Side-chain swaps in a minibinder against chromophore lyase CpcS/CpeS

The binder covers a broad surface of chromophore lyase CpcS/CpeS from an unclassified Leptolyngbya, taking in exposed strand edges, hydrophobic side chains between strands and helices, and several charged patches. The target sequence may represent one domain of the protein. All structures here, and every gain, loss or tie, are computed rather than measured.

Target sequence: MKQISGKRAKTDADYQEMARIEWYASLYLDKSRVCVPSLVLESALVAGARKLKLGQQTQAGMFVPSNMLLEFDGSDLTPDQLWERDQNRLTVAVRIQRNRVMRTRFTCEEWAGNFEVEYDDSTINRQQIIDLVDSSGAVVGLCDWRPRFGRFQAEAIA

Starting binder, 83 residues: MERIEFRLRSKGYFDPIAALLAAVAAIDDGNFPELFEEVAEMLLTNPIFEQVLELYEEDSSTSKIAVKLLERFLKRRKEERKQ

In silico complex, binder last:
Amino acid sequence: MKQISGKRAKTDADYQEMARIEWYASLYLDKSRVCVPSLVLESALVAGARKLKLGQQTQAGMFVPSNMLLEFDGSDLTPDQLWERDQNRLTVAVRIQRNRVMRTRFTCEEWAGNFEVEYDDSTINRQQIIDLVDSSGAVVGLCDWRPRFGRFQAEAIA
Amino acid sequence: MERIEFRLRSKGYFDPIAALLAAVAAIDDGNFPELFEEVAEMLLTNPIFEQVLELYEEDSSTSKIAVKLLERFLKRRKEERKQ
Repeated sequence: MKQISGKRAKTDADYQEMARIEWYASLYLDKSRVCVPSLVLESALVAGARKLKLGQQTQAGMFVPSNMLLEFDGSDLTPDQLWERDQNRLTVAVRIQRNRVMRTRFTCEEWAGNFEVEYDDSTINRQQIIDLVDSSGAVVGLCDWRPRFGRFQAEAIA
Repeated sequence: MERIEFRLRSKGYFDPIAALLAAVAAIDDGNFPELFEEVAEMLLTNPIFEQVLELYEEDSSTSKIAVKLLERFLKRRKEERKQ
């Protein structure tokens, strides 16, 4: 499929502006903080639950009501300030058809966050929720498409 | 309704494309049609949607998921334009 493209010669400034726009678009923000959307968390939990044969019970009896605010070095900075930091930009070259295209998105390392799960204990119980969250962290991962790099540890705290 | 609060920790990277990829992996199963519709709307309103498709081109099994999502999106937009 052929997209409308800028066929004029692009300057370095044009490429930087395109990267900046794409980087901003990669952020999910909640109250001006980078977050993991609740739907993404819920999807990872359902995937972890499937490995324990709890997929339908989880979908029927569990949900994630709120986004998880992301904690990382710089999490209190504004998006403009984060854009200026090399450690928060990931630029990769990808091949689309016969062209190389530079793609830029947000990244950070060593992250943490808190989130809540609400559930109907007549459908799925507390220990099953704890087990499926652990499964999601150990064998599914979150926030990295390469599962061994997206692994996380989870602790029930309330 | 009952509640549990969890704290997550990772020494790995956060990557918003990977977050969407995890969501897509969960919805490729025909057992999650409602979740698929929610993720599809989130993906298709997000300007980084093309980067999700590029990751799927790098992984052939993931490419099938991306094609399914695109087909469902185009069909839904076509039906919405008739209303």

The binder's N-terminal strand pairs with target strands around W111–Y119 and Q153–A158. A loop then leads into helices that lie across target Y28, V40, R103 and R105. Each mutant is made from the best design so far and compared with it.

1. E57K reverses a charge in the binder's third helix, where E57 only grazes target R95. The prediction is a better binder, and the swap is kept. K57 has no persistent target contact, while binder I17 gains target S26 and binder L20 gains target V40. Local contacts do not explain the improvement.

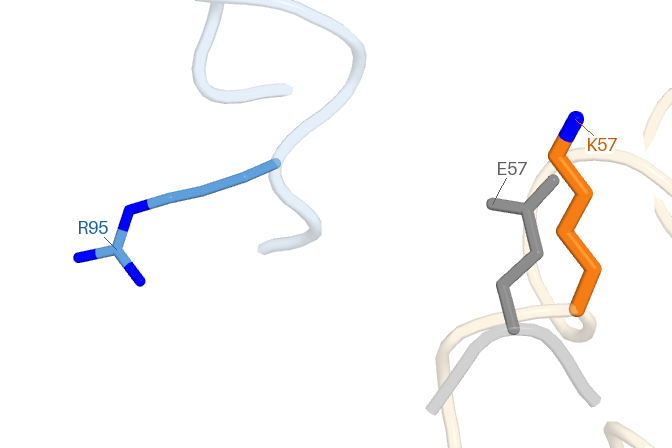
E57K beside target R95, with the old side chain gray, the new one orange and target residues blue. The close-ups each come from a single predicted structure, whose polar contacts are dashed; the text goes by what most predictions agree on, which may be fewer bonds.

2. R9L/D15S/A26I alters the strand, the following loop and the first helix. Binder R9 forms a salt bridge with target E155, D15 forms one with target R105 and touches F149, and the backbone of A26 hydrogen-bonds to target R50. Against the target, this variant shows a predicted gain in affinity, and all three swaps are carried forward. Both salt bridges go, but L9 retains backbone pairing with target Q153, S15 hydrogen-bonds to the target F106 backbone, and I26 rests on target S43 and A47. The added bond and packing may outweigh the lost charge pairs, though no swap can be credited individually.

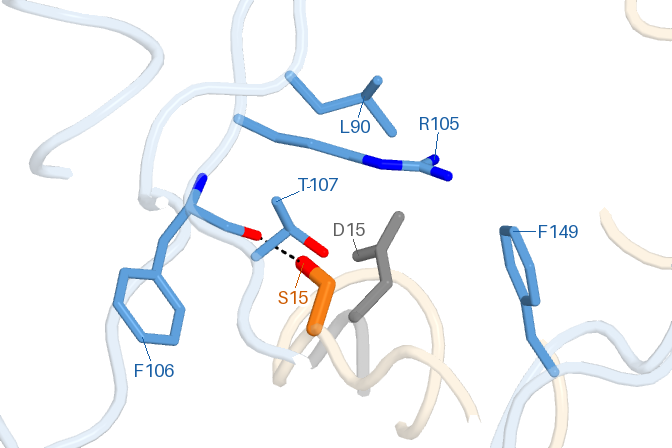
D15S with target L90, R105, F106, T107 and F149.

3. A18D/S61R changes the first and fourth helices. Binder A18 lightly contacts target R105 and C143, and S61 brushes target D144. With these swaps, predicted binding rises, and the mutant becomes the best design so far. D18 packs against R105 and C143 and forms a salt bridge with the arginine, while R61 lies against target W145. Supplying R105 with a new acidic partner and covering an aromatic ring are both plausible benefits, but they are not tested separately.

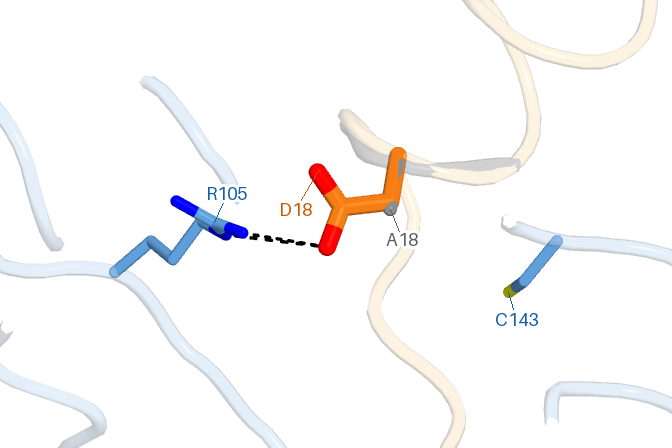
A18D with target R105 and C143.

4. Y56F removes a hydroxyl from the third helix, where binder Y56 hydrogen-bonds to target R103 and packs against R103 and R105. In this model, the swap appears to leave the binder worse at binding, and it is dropped. F56 still touches R105 but loses R103 altogether. The hydroxyl probably holds the ring against this arginine pair.

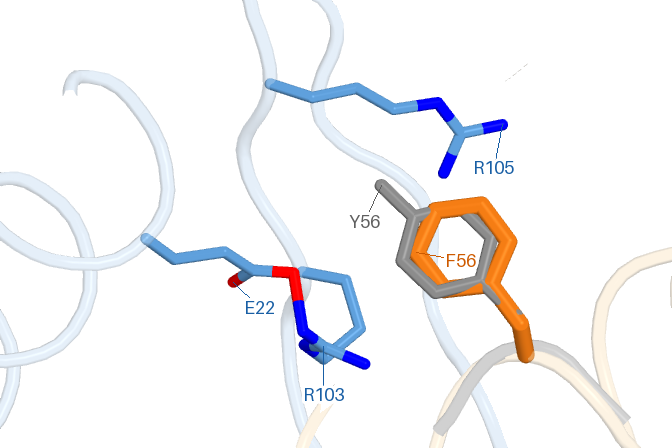
Y56F with target E22, R103 and R105.

5. G12P/F32L/Y56F combines the same hydroxyl removal with two loop swaps. The backbone of binder G12 hydrogen-bonds to target W111, and F32 sits against target V46, R50, G55 and Q59. The result is a much worse predicted binder, which is discarded. The pose shifts, and none of the new residues holds a lasting contact. Proline restricts the backbone and leucine offers less surface than phenylalanine, so either could add to the cost of Y56F.

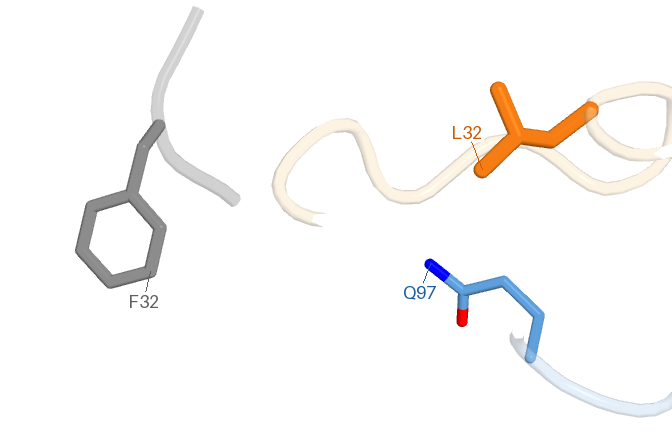
F32L with target Q97, the old binder superposed on the new pose.

6. L8F/I27F/I48Y introduces three aromatic rings. Binder L8, in the strand, nestles among target M68, W111, F115, F152 and A154. Binder I27 touches target S43, and I48 touches target E22 and A25. The variant shows a large loss in computed affinity and is not kept. F8 additionally reaches target L41, F27 adds V46, and Y48 trades E22 for Y24, while binder F14 loses its backbone pairing with target C108. The extra bulk may disturb a close fit, but the responsible swap is unknown.

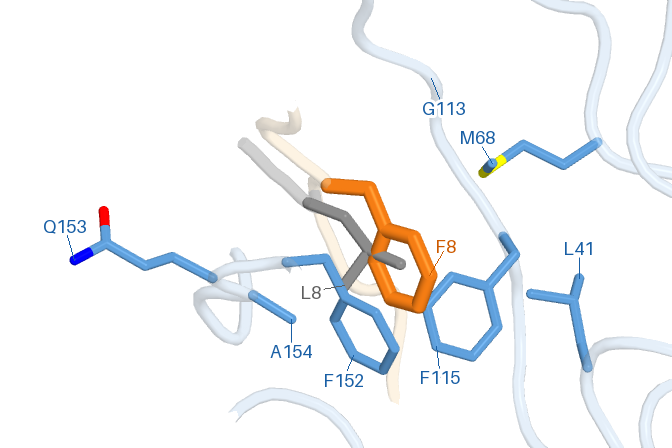
L8F with target L41, M68, G113, F115, F152, Q153 and A154.

7. P16I replaces the proline that opens the first helix and packs against target L27, Y28 and F106. Predicted binding falls sharply, so the proline stays. I16 keeps Y28 and F106 but loses L27, and the nearby binder Y13 leaves target L90, R105 and T107. Proline suits the start of a helix, and its compact ring probably fits this site better than a branched chain.

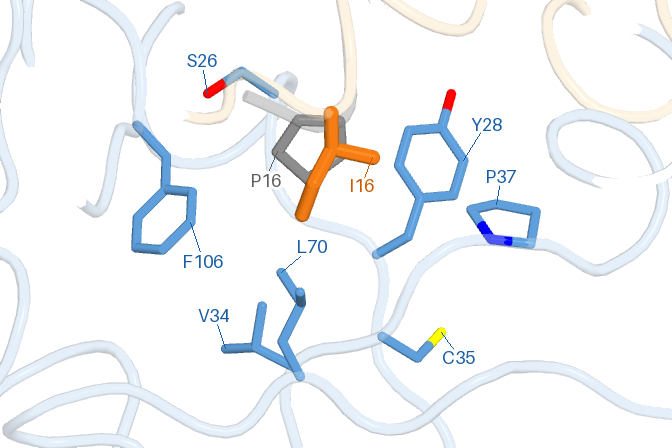
P16I with target S26, Y28, V34, C35, P37, L70 and F106.

8. G30A adds a methyl group at a binder loop position with no regular target contact. In this model, it appears to leave binding no better or worse, and it is not adopted. A30 also stays clear of the target. Binder Y13 again leaves target L90, R105 and T107, which suggests that this movement alone does not explain the P16I result.

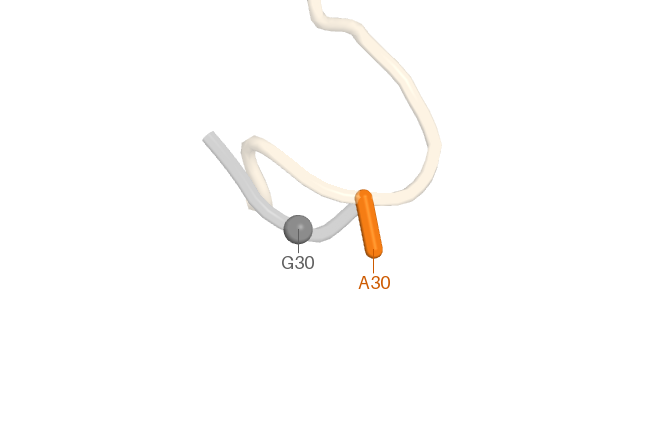
G30A, with no target residue close enough to be drawn.

9. L20E/Y56F/D59E changes the first and third helices. Binder L20 packs on target Y28 and V40, Y56 bonds to target R103, and D59 forms salt bridges with target R103 and R105. The prediction is a far worse binder, and the swaps are discarded. In a shifted pose, E20 only skims Y28, F56 moves to target A25, and E59 has no stable partner. A charge on a hydrophobic patch and the loss of the arginine contacts are both likely costs, although their shares are unresolved.

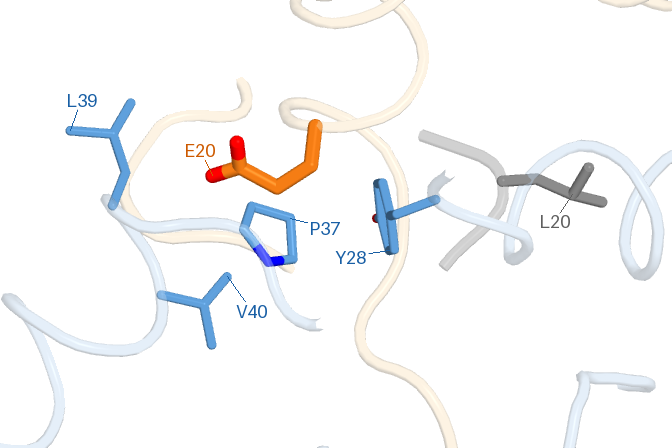
L20E with target Y28, P37, L39 and V40, the old binder superposed on the new pose.

10. E2R/E5D/R7K alters charged residues along the strand. Binder E2 lies against target Y119, E5 and R7 both hydrogen-bond to target N114, and R7 forms a salt bridge with target E71. This variant shows a predicted loss in affinity and is set aside. Backbone pairing survives, R2 gains a salt bridge with target D121, and K7 keeps the one with E71. However, the N114 bonds disappear and D5 sits near the like charge of target E116. That repulsion may contribute, but it is not isolated.

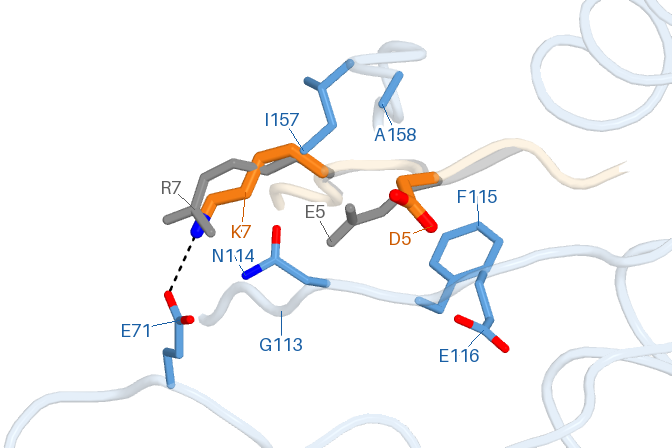
R7K and E5D with target E71, G113, N114, F115, E116, I157 and A158.

11. L43V shortens a residue in the binder's second helix that makes only glancing contact with target Y28. Predicted binding is flat relative to the best design so far, which is retained. V43 has no consistent target contact, so the leucine probably adds little to the interface.

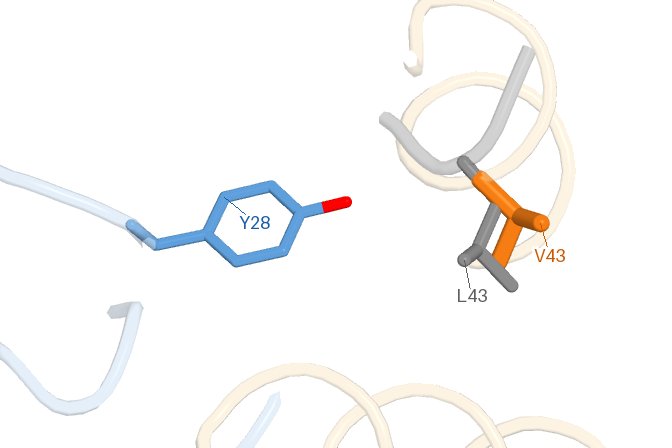
L43V with target Y28.

12. R3K/P16I pairs a strand swap with the proline replacement. Binder R3 packs on target E116 and E118 and forms a salt bridge with E116, while P16 contacts target L27, Y28 and F106. In this model, the pair appears to weaken binding, and it is dropped. K3 keeps the packing without the salt bridge, and I16 exchanges L27 for target P37. P16I probably accounts for the decline, though the contacts do not show why it is milder than with P16I alone.

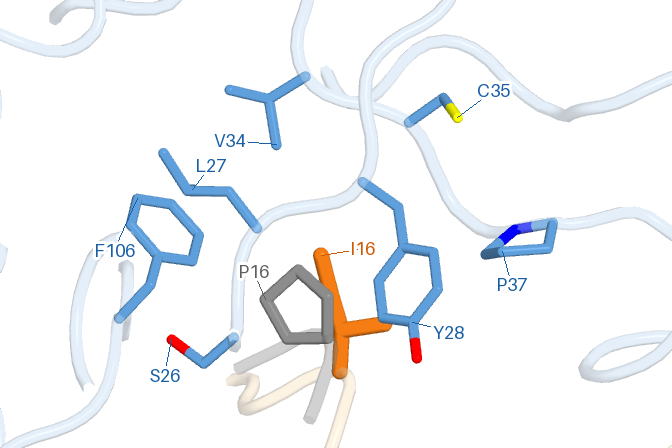
P16I with target S26, L27, Y28, V34, C35, P37 and F106.

13. F14E/P16I/F32K combines P16I with charges in place of two loop phenylalanines. Binder F14 is surrounded by target V36, L70, C108, W111, L142 and C143, P16 sits by target Y28 and F106, and F32 covers target V46, R50, G55 and Q59. The outcome is a much worse predicted binder, which is not kept. No reliable pose emerges, so new contacts cannot be assigned. Burying glutamate in a hydrophobic pocket is probably costly, as may be placing lysine near R50, but P16I alone already causes a large predicted loss.

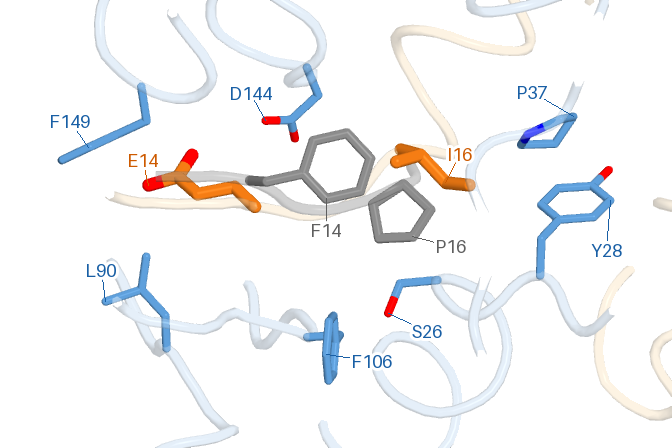
F14E and P16I with target S26, Y28, P37, L90, F106, D144 and F149.

14. L9Y changes a strand residue that meets the target only through backbone pairing with Q153. The variant shows essentially no change in computed affinity, and L9 remains. Y9 preserves the pairing and both touches and hydrogen-bonds to target E110. An exposed hydrogen bond competes with water, which may be why it adds so little.

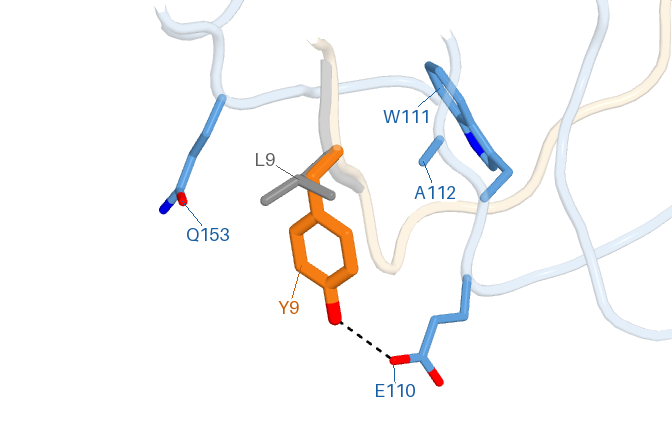
L9Y with target E110, W111, A112 and Q153.

15. E5T/R7Q/E58D changes the strand and third helix. Binder E5 and R7 bond to target N114, R7 pairs with target E71, and E58 grazes target V94 and R95. Predicted binding stays about level, and the swaps are not adopted. T5 and Q7 keep their backbone bonds and packing on target I157 but lose the N114 bonds and the salt bridge, while D58 has no lasting contact. These polar contacts seem dispensable, so losing the N114 bonds is unlikely to explain mutant 10 by itself.

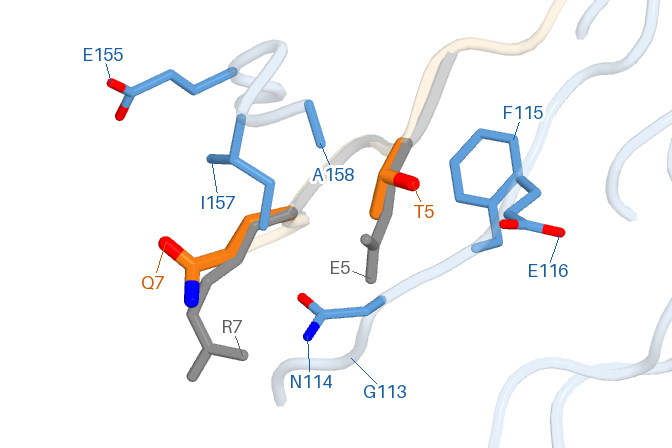
E5T and R7Q with target G113, N114, F115, E116, E155, I157 and A158.

16. L8F/P16I revisits binder L8, in the pocket lined by target M68, W111, F115, F152 and A154, and binder P16, against target L27, Y28 and F106. In this model, the pair appears to leave the binder far worse at binding, and it is discarded. F8 loses A154, I16 loses L27, and binder S15 no longer bonds to the F106 backbone. P16I could account for the whole decline, so the effect of L8F remains uncertain.

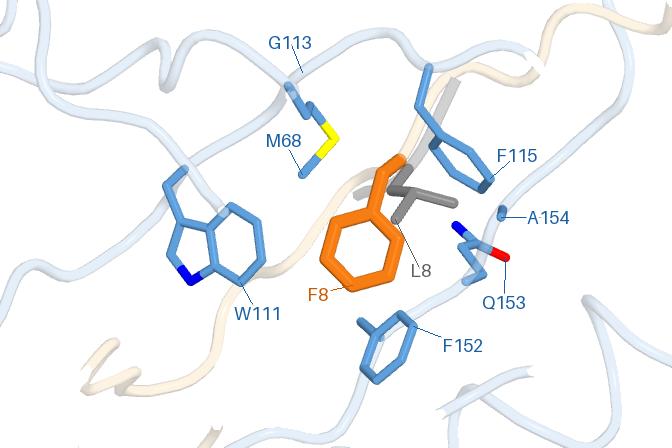
L8F with target M68, W111, G113, F115, F152, Q153 and A154.

17. R3A truncates the strand arginine that touches target E118 and forms a salt bridge with target E116. The prediction is no appreciable change in binding, and R3 is retained. A3 keeps only packing against E116, suggesting that this charge pair contributes little.

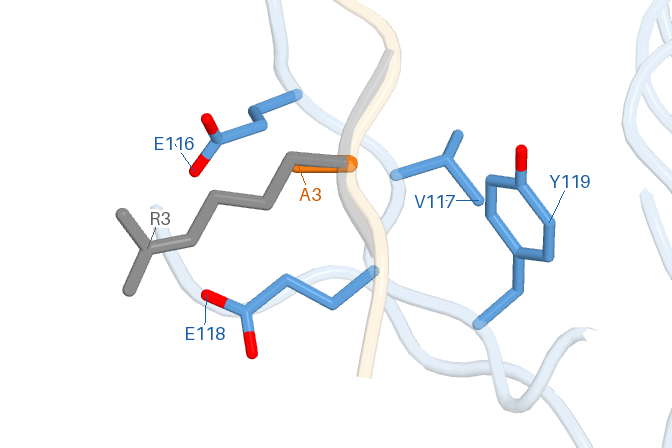
R3A with target E116, V117, E118 and Y119.

18. R3K/L20M changes the same arginine, paired with target E116, and the first-helix leucine that rests on target Y28 and V40. The variant shows a large predicted loss in affinity and is dropped. K3 lacks the salt bridge, while M20 keeps Y28 and V40 and adds target P37. Since R3A is tolerated, L20M is the likelier cause, though it is not tested alone. Its contacts offer no clear explanation, but flexible methionine may fit less snugly than leucine.

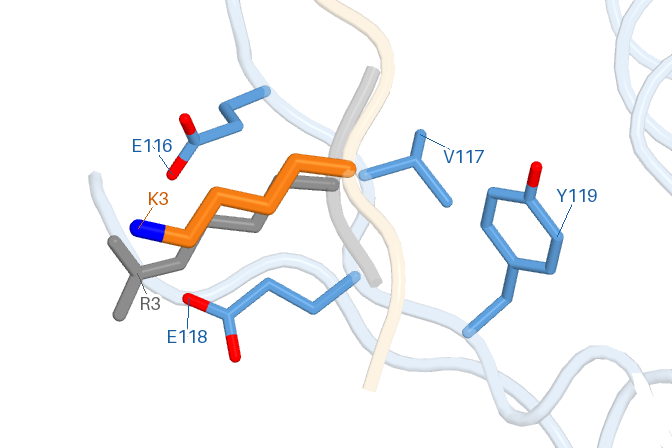
R3K with target E116, V117, E118 and Y119.

The overall best is mutant 3, which carries R9L/D15S/A18D/A26I/E57K/S61R. It has a confidently modelled interface and is predicted to bind far better than the starting design.

Final sequence: MERIEFRLLSKGYFSPIDALLAAVAIIDDGNFPELFEEVAEMLLTNPIFEQVLELYKEDSRTSKIAVKLLERFLKRRKEERKQ

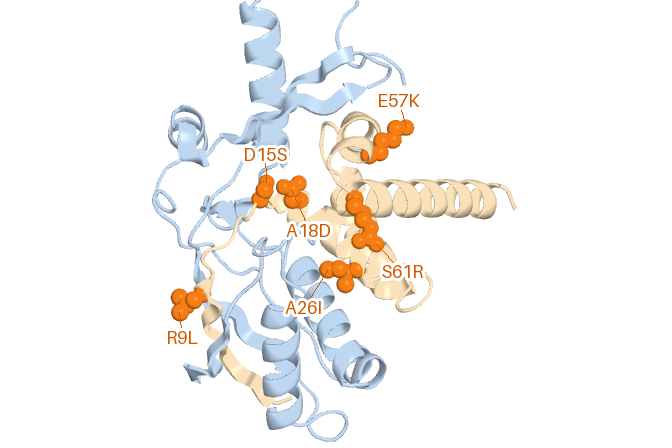
The whole final complex, with the target pale blue, the binder pale orange and the side chains that differ from the start as orange spheres.

For this target, the predictions favor a paired strand backed by closely fitting hydrophobic residues. Binder I4, F6, L8 and F14 occupy the main hydrophobic sites, and F32 covers the patch around target V46, although none is tested alone. Proline is favored at binder position 16, against target L27, Y28 and F106, and leucine appears preferable at 20, against target Y28 and V40.

At target R103 and R105, the predictions favor acidic and hydrogen-bonding partners: binder Y56 with its hydroxyl, and probably D18 and D59. Serine at 15, isoleucine at 26 and arginine at 61 belong to improved combinations, while lysine at 57 helps for reasons the contacts leave open. Binder positions 3, 9, 30 and 43 tolerate individual swaps, and 5, 7 and 58 tolerate T, Q and D together.

The clearest swaps to avoid are P16I and Y56F. Evidence from combinations also argues against charges at hydrophobic sites, proline at 12, methionine at 20, acid shortened to aspartate at 5, and added aromatic bulk at 8, 27 and 48 together. Extra contacts do not reliably improve predicted binding.